Target, a protein tyrosine phosphatase family protein from Xanthomonas: MPGSTSCKRAHHRVTSTTNHPLLSFERLRMHTATLFAPGLYSSGQPSVDDLAALAAIGVRSIINLRGADEDSGYDGAHEAARLGMRYMTLPIVGPDAVTAENAARLAHAIQHARTDGDVLVHCASGNRVGALIALERGLHGDSPAQAIALGRAAGLTTLEPCVVQLLNP

Starting design, a 76-residue minibinder: MSRYERVAKEIRSSKELSDDDKDAALWLAMQFVKKTGSEDLPNLLEYAREFFESGESSGFPDPEAIIDFFEKVLGR

Backbone model:
């Protein structure tokens, strides 16, 4: 019985060493961030240690969707700069900010940011990130089901009904 | 301040709701106003219950947190 004797190899309990489904791009996770597309990570609010880990794996830009009144307990722009990463905010506050215009703004910000390396997009939990990612894809040719699946991979949760309604007015 | 704006302020300032649940609660309140053309918020609780019973709320880990919040704020 292989049990937990090789805990370091598993990182997650009992697995075969030749096949690690957790290493697929959909399942690649840093402690608090999810790789949801090539070079693109999503997360909730990263800690300072999370920012350092992201920089170490090649993230060069942080896009923060939180509003000014969402206190994170530290200066994100200062910490990102200290770690050699670019930092921008694109506040998405409340469900009425989940719009085609803001989805396009995020897509544009991602396109510019990714010229120098990988990109983290975050909010408090990832929910708003997933919502805008889904909305952008659904407005640009993906079926609603495909759009929602990518949104969920990027962190979409309780804003899913909002996105579904916007994709099926 | 309208009754909707007072409820929205309560939602935003809640220490009991997660950020995800705040977004959901705000969205439900906005949908109610759009559907009824009214800010008759005593009926918002009924609207939220119907929404969660309809099955349209996939992805909600704790619908009861939102219902409990509306029960408290609307002064049942």
């Amino acid at each position: 019985m292989p049990g937990s004797t090789s805990c370091k190899r598993a990182h997650h309990r009992v697995t075969s060493t030749t096949n690690h489904p957790l290493l697929s791009f959909e399942r690649l996770r840093m402690h608090t961030a999810t790789l949801f597309a090539p070079g693109l990570y999503s997360s909730g609010q990263p800690s300072v240690d999370d920012l350092a880990a992201l920089a170490a794996i090649g993230v060069r830009s942080i896009i923060n969707l939180r509003g000014a009144d969402e206190d994170s307990g530290y200066d994100g722009a200062h910490e990102a700069a200290r770690l050699g990463m670019r930092y921008m905010t694109l506040p998405i506050v409340g469900p009425d900010a989940v719009t085609a215009e803001n989805a396009a703004r995020l897509a544009h910000a991602i396109q510019h940011a990714r010229t120098d390396g990988d990109v983290l997009v975050h909010c408090a939990s990832g929910n708003r990130v997933g919502a805008l990612i889904a909305l952008e894809r659904g407005l640009h040719g993906d079926s609603p089901a495909q759009a929602i699946a990518l949104g969920r991979a990027a962190g979409l949760t309780t804003l899913e009904p909002c996105v579904v309604q916007l994709l099926n007015p | 301040m309208s009754r909707y704006e007072r409820v929205a302020k309560e939602i935003r300032s809640s220490k009991e709701l997660s950020d995800d649940d705040k977004d959901a609660a705000l969205w439900l309140a906005m949908q109610f106003v759009k559907k009824t053309g009214s800010e008759d918020l005593p009926n918002l609780l009924e609207y939220a219950r119907e929404f969660f019973e309809s099955g349209e709320s996939s992805g909600f880990p704790d619908p009861e947190a939102i219902i409990d919040f509306f029960e408290k704020v609307l002064g049942r």

The site on the target combines helix residues (Pro95, Asp96, Asn127, Arg128, Arg152, Leu159, Glu160, Pro161, Cys162, Gln165) with loop residues (Ala124, Ser125, Thr157, Thr158). The binder meets it mainly through helix 2, along with Phe51 in helix 3 and Phe60 in a loop. Every structure and outcome here comes from computer prediction, with nothing measured at the bench. Each variant mutates the binder and is compared with the baseline, the best design up to that point.

Problem: The binder's Leu26, in helix 2, packs against the target's Pro95. What does L26K do?

Solution: It is expected to hurt badly, and the variant has no reliably modelled position on the target. A proline ring offers a nonpolar surface, which probably suits leucine much better than a flexible, charged lysine.

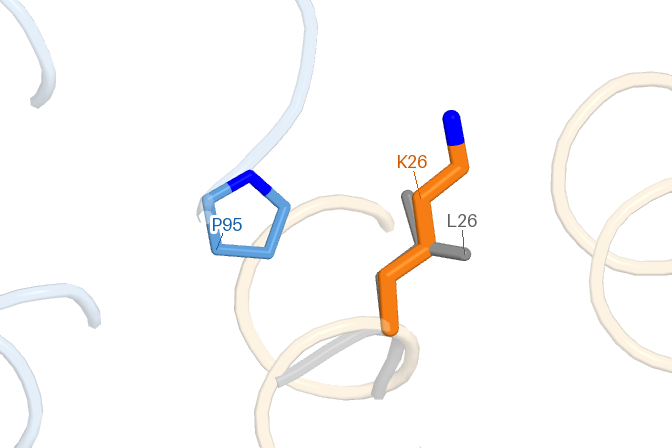
L26K near the target's Pro95, laid onto the baseline's pose, with the old side chain gray, the new one orange and target residues blue. These views use one predicted model apiece and draw its polar contacts as dashes; the discussion ignores those that don't recur across predictions.

Problem: Ala24, also in helix 2, rests against the target's Thr158. How does A24S fare?

Solution: This mutation is expected to hurt a great deal, leaving no convincing complex. Serine adds only a hydroxyl, so the likely lesson is that this spot has no room for anything larger than alanine.

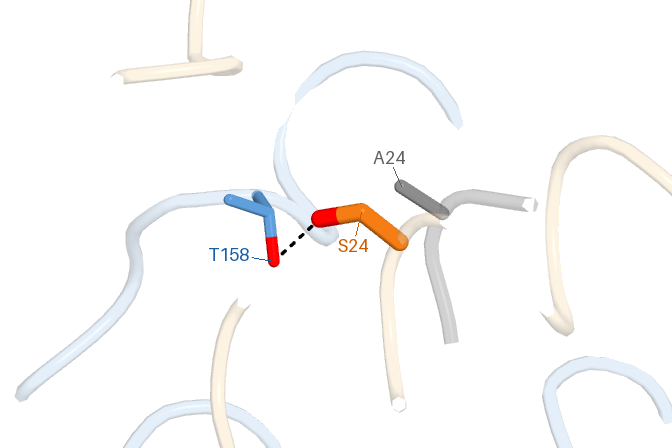
A24S beside the target's Thr158.

Problem: Asp20 in helix 2 hydrogen-bonds to the target's Ser125 and Thr157, packs against Asn127 and Thr158, and makes a backbone hydrogen bond with Thr158. What follows from D20E?

Solution: The change is expected to hurt severely, and the binder's placement becomes uncertain. Glutamate keeps the charge but is one methylene longer, which plausibly carries the carboxylate past the hydroxyl groups that aspartate reaches.

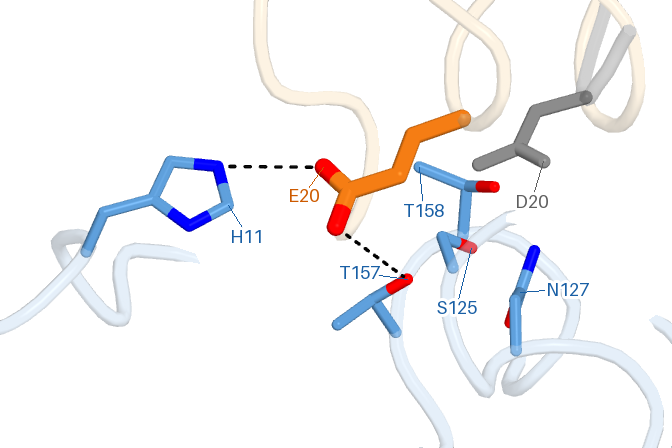
D20E with the target's Ser125, Asn127, Thr157 and Thr158.

Problem: Ala48, in helix 3, has no steady contact with the target. What is the effect of A48I?

Solution: It is expected to help, and the variant becomes the baseline. Ile48 has no lasting target contact either, so the contacts do not explain the gain. A larger hydrophobic side chain might improve packing within the binder.

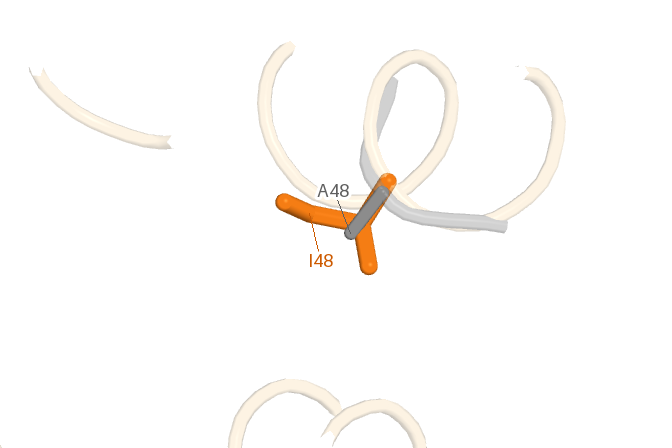
A48I, with no target residue close enough to draw.

Problem: The binder's loop residue Phe60 lies against the target's Thr158 and Pro161. How does F60Y compare?

Solution: Tyrosine is expected to hurt. It still touches Thr158 but loses Pro161, and elsewhere the binder's Asp19 leaves the target's Ala124. The added hydroxyl may shift a ring that fits closely as phenylalanine.

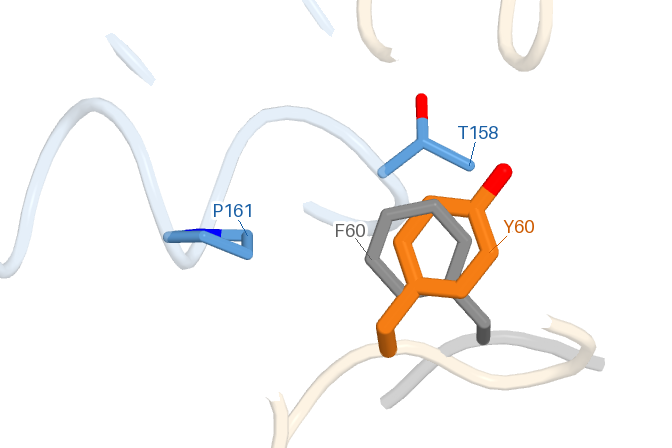
F60Y with the target's Thr158 and Pro161.

Problem: Gln31 in helix 2 hydrogen-bonds to the target's Gln165. What happens with Q31L?

Solution: The variant is expected to hurt heavily, and no dependable pose emerges. Leucine's side chain cannot make hydrogen bonds, so the loss of the pairing between the glutamine amides is a likely cause.

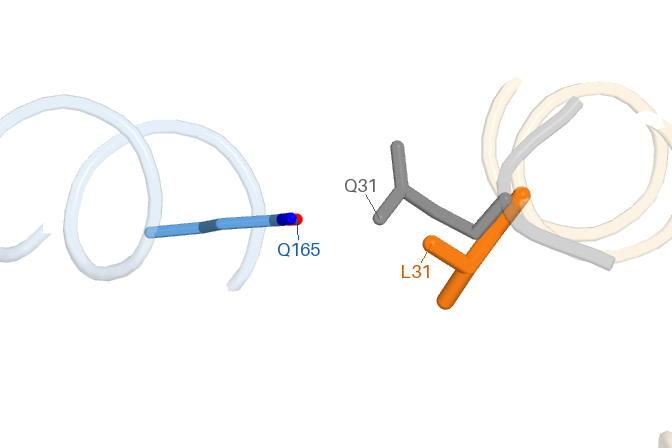
Q31L opposite the target's Gln165.

Problem: Glu50, in helix 3, makes no consistent contact with the target. What does E50Q do?

Solution: It is expected to make little difference, and the baseline keeps glutamate. Gln50 also lacks a steady partner on the target, so the charge here seems to matter little.

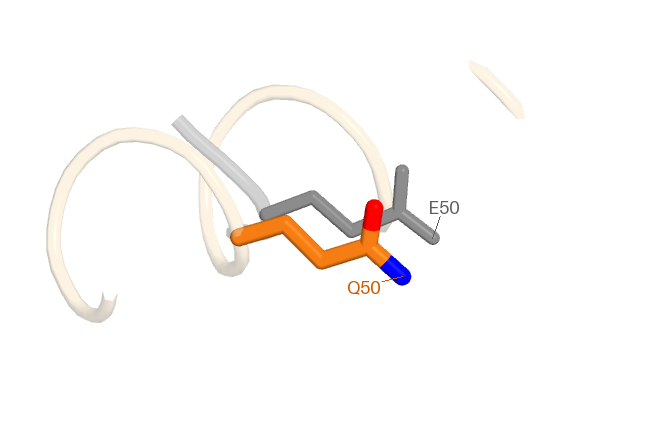
E50Q, with no target residue within drawing range.

Problem: Phe51 in helix 3 packs against the target's Pro161. How does F51M fare?

Solution: Methionine is expected to hurt greatly, with no trustworthy arrangement of the two chains. It is hydrophobic too, but its flexible chain probably cannot replace the flat aromatic face that lies well against a proline ring.

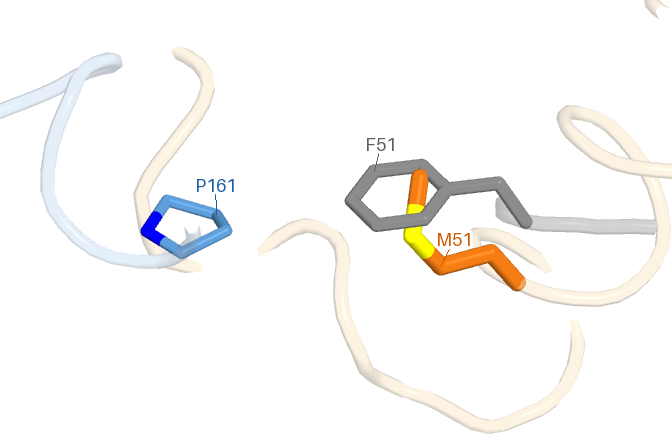
F51M beside the target's Pro161.

Problem: Return to the binder's Gln31 and its hydrogen bond with the target's Gln165. What comes of Q31K?

Solution: This too is expected to hurt badly, and the complex is poorly defined. Lysine can donate hydrogen bonds, but it is longer, charged and unable to accept them. Polarity alone appears to be no substitute for the amide.

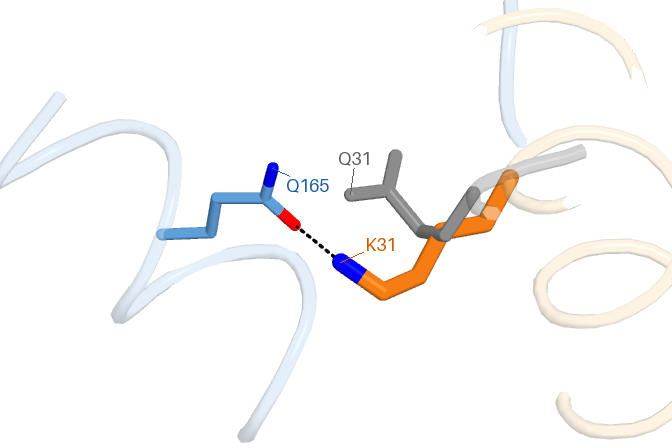
Q31K opposite the target's Gln165.

Problem: Asp23 in helix 2 sits against the target's Leu159. What is the effect of D23T?

Solution: It is expected to hurt sharply, and the binder finds no clear placement. The Leu159 contact alone does not explain this. The target's Asn127 and Arg128 are nearby, so a small carboxylate may suit the surroundings better than neutral, branched threonine.

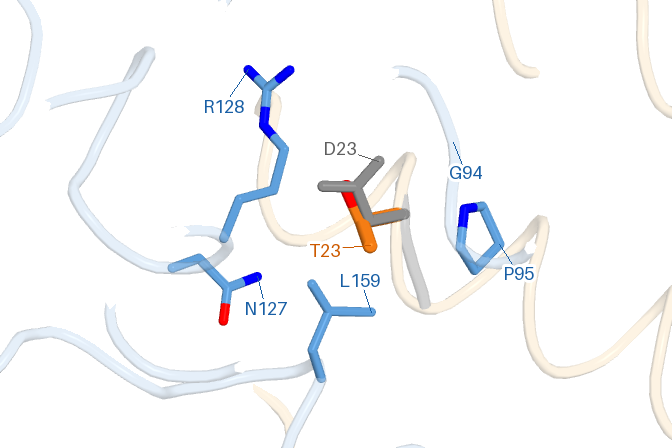
D23T laid onto the baseline's pose, near the target's Pro95, Asn127, Arg128 and Leu159.

Problem: Glu64, in helix 4, has no steady target contact. How does E64Q compare?

Solution: The mutation is expected to help, and it joins A48I in the baseline. Gln64 gains no regular partner, and the binder's Asp19 loses its contact with the target's Ala124, so the contacts offer no explanation. Removing a negative charge from an acidic binder may act indirectly, although E50Q shows that this does not help everywhere.

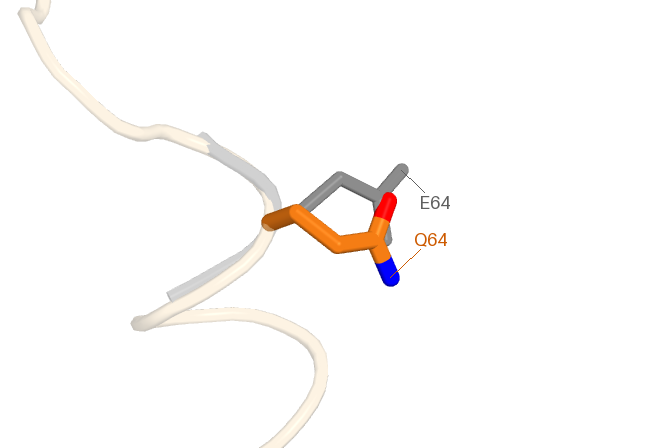
E64Q, with no target residue near enough to show.

Problem: The binder's Phe60 packs against the target's Thr158 and Pro161. What does F60L do?

Solution: Leucine is expected to hurt a great deal, and no credible pose remains. It is probably too small to cover both target residues. Together with F60Y, this suggests a preference for an aromatic ring with no added hydroxyl.

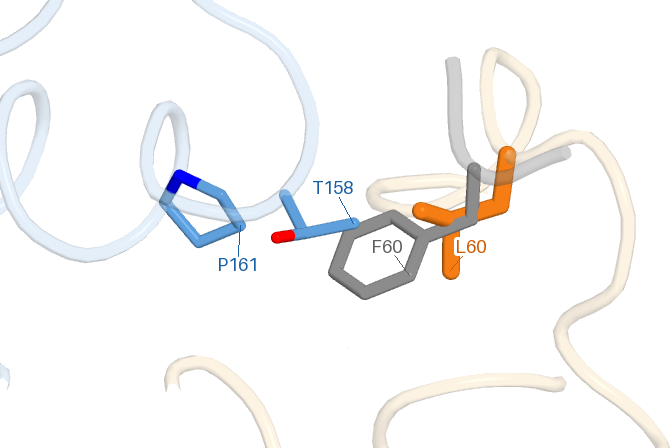
F60L laid onto the baseline's pose, with the target's Thr158 and Pro161.

Problem: Consider again the binder's Asp23, which touches the target's Leu159. What happens with D23Y?

Solution: It is expected to hurt severely, leaving the binder's position unresolved. A bulky ring may crowd this part of the site. Since the much smaller threonine fares badly too, the lost carboxylate is a plausible common cause.

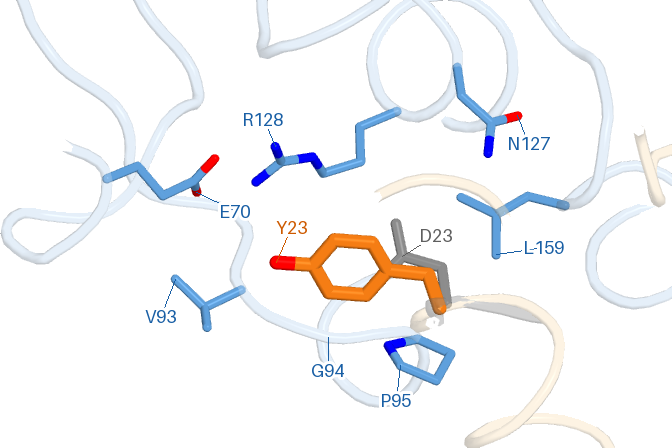
D23Y laid onto the baseline's pose, among target residues including Glu70, Pro95, Asn127, Arg128 and Leu159.

Problem: The binder's Gln31 pairs with the target's Gln165 through a hydrogen bond. How does Q31Y fare?

Solution: Tyrosine is expected to hurt heavily, again without a reliable complex. Its hydroxyl can hydrogen-bond but sits at the end of a long, rigid ring. With leucine and lysine also faring poorly, the position seems to need glutamine's particular reach and amide group.

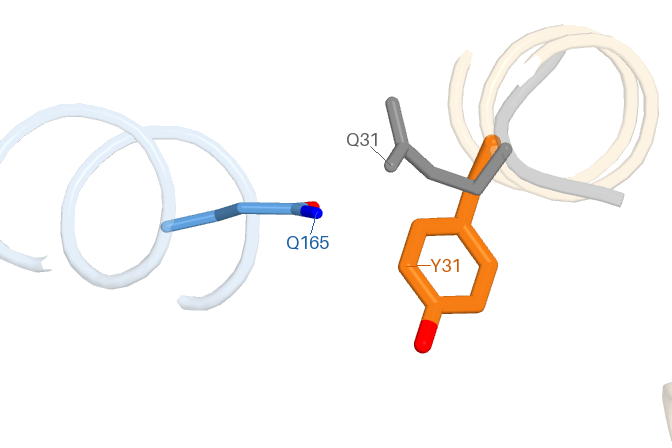
Q31Y opposite the target's Gln165.

Problem: The binder's Ala24 presses its methyl group against the target's Thr158. What follows from A24G?

Solution: The mutation is expected to help greatly, and it enters the baseline. Gly24 makes a backbone hydrogen bond with Thr158. Elsewhere, the binder's Asp23 gains a hydrogen bond to the target's Asn127, and its Ser58 gains one to Arg152. The binder's Asp19 returns to Ala124 and is no longer close to the like charge of the target's Glu70, while the binder's Trp27 gives up a contact with Gln165.

Glycine usually destabilizes a helix, but here removing the methyl probably lets helix 2 settle closer to Thr158. The same tight spacing would account for the result with serine.

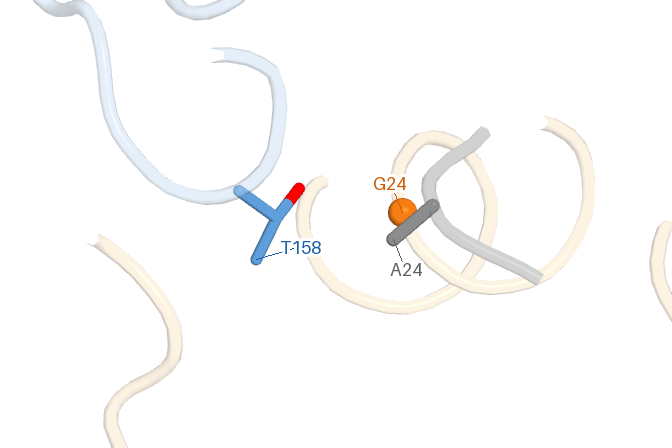
A24G beside the target's Thr158.

Problem: The binder's loop residue Pro61 only grazes the target's Thr158. What is the effect of P61D?

Solution: Aspartate is expected to hurt, so proline stays. Asp61 has no steady target contact. The binder's Phe51 also loses the target's Pro161, and its Ser58 loses hydrogen bonds to Arg152 and Glu160. Proline's rigidity likely holds the loop in a shape that presents these nearby residues.

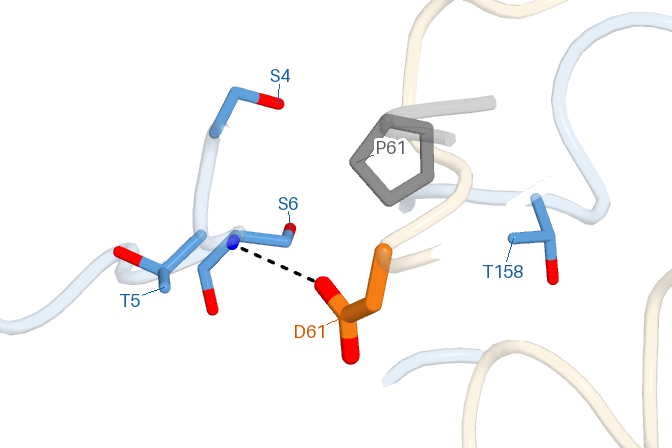
P61D with the target's Ser4, Thr5, Ser6 and Thr158.

The best design overall carries A24G, A48I and E64Q. It is predicted to bind far better than the starting design, with a confidently modelled interface.

Final sequence: MSRYERVAKEIRSSKELSDDDKDGALWLAMQFVKKTGSEDLPNLLEYIREFFESGESSGFPDPQAIIDFFEKVLGR

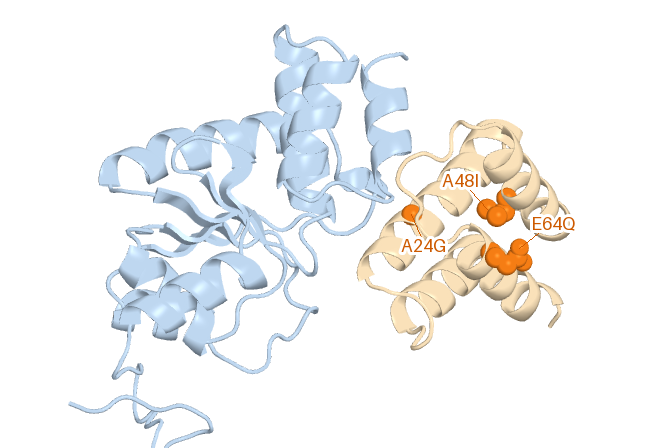
The whole final complex, with the target pale blue, the binder pale orange and the side chains that differ from the start as orange spheres.

For this target, the predictions favor a binder that approaches Thr158 closely, with glycine at binder position 24 and short, well-placed polar groups around it. The binder's Asp20 hydrogen-bonds to the target's Ser125 and Thr157, and its Asp23 to Asn127. Further along the helix, Gln31 supplies an amide for the target's Gln165. In the binder's loop, Ser58 reaches the target's Arg152 and Glu160, Gly59 pairs backbone to backbone with Thr158, and Pro61 appears to maintain the shape.

The target's prolines are best met by nonpolar side chains: the binder's Leu26, Trp27 and Met30 cover Pro95, while its Trp27, Phe51 and Phe60 cover Pro161. Trp27, Met30, Ser58 and Gly59 are never mutated, so their roles rest on modelled contacts alone. Away from the interface, Ile48 and Gln64 are favored for reasons that remain unclear.

The predictions argue against lysine at binder position 26, a longer acid at 20, added bulk at 24, and giving up the aspartate at 23, the amide at 31, the phenylalanines at 51 and 60 or the proline at 61. Even chemically similar replacements can be expected to hurt where the fit is this close.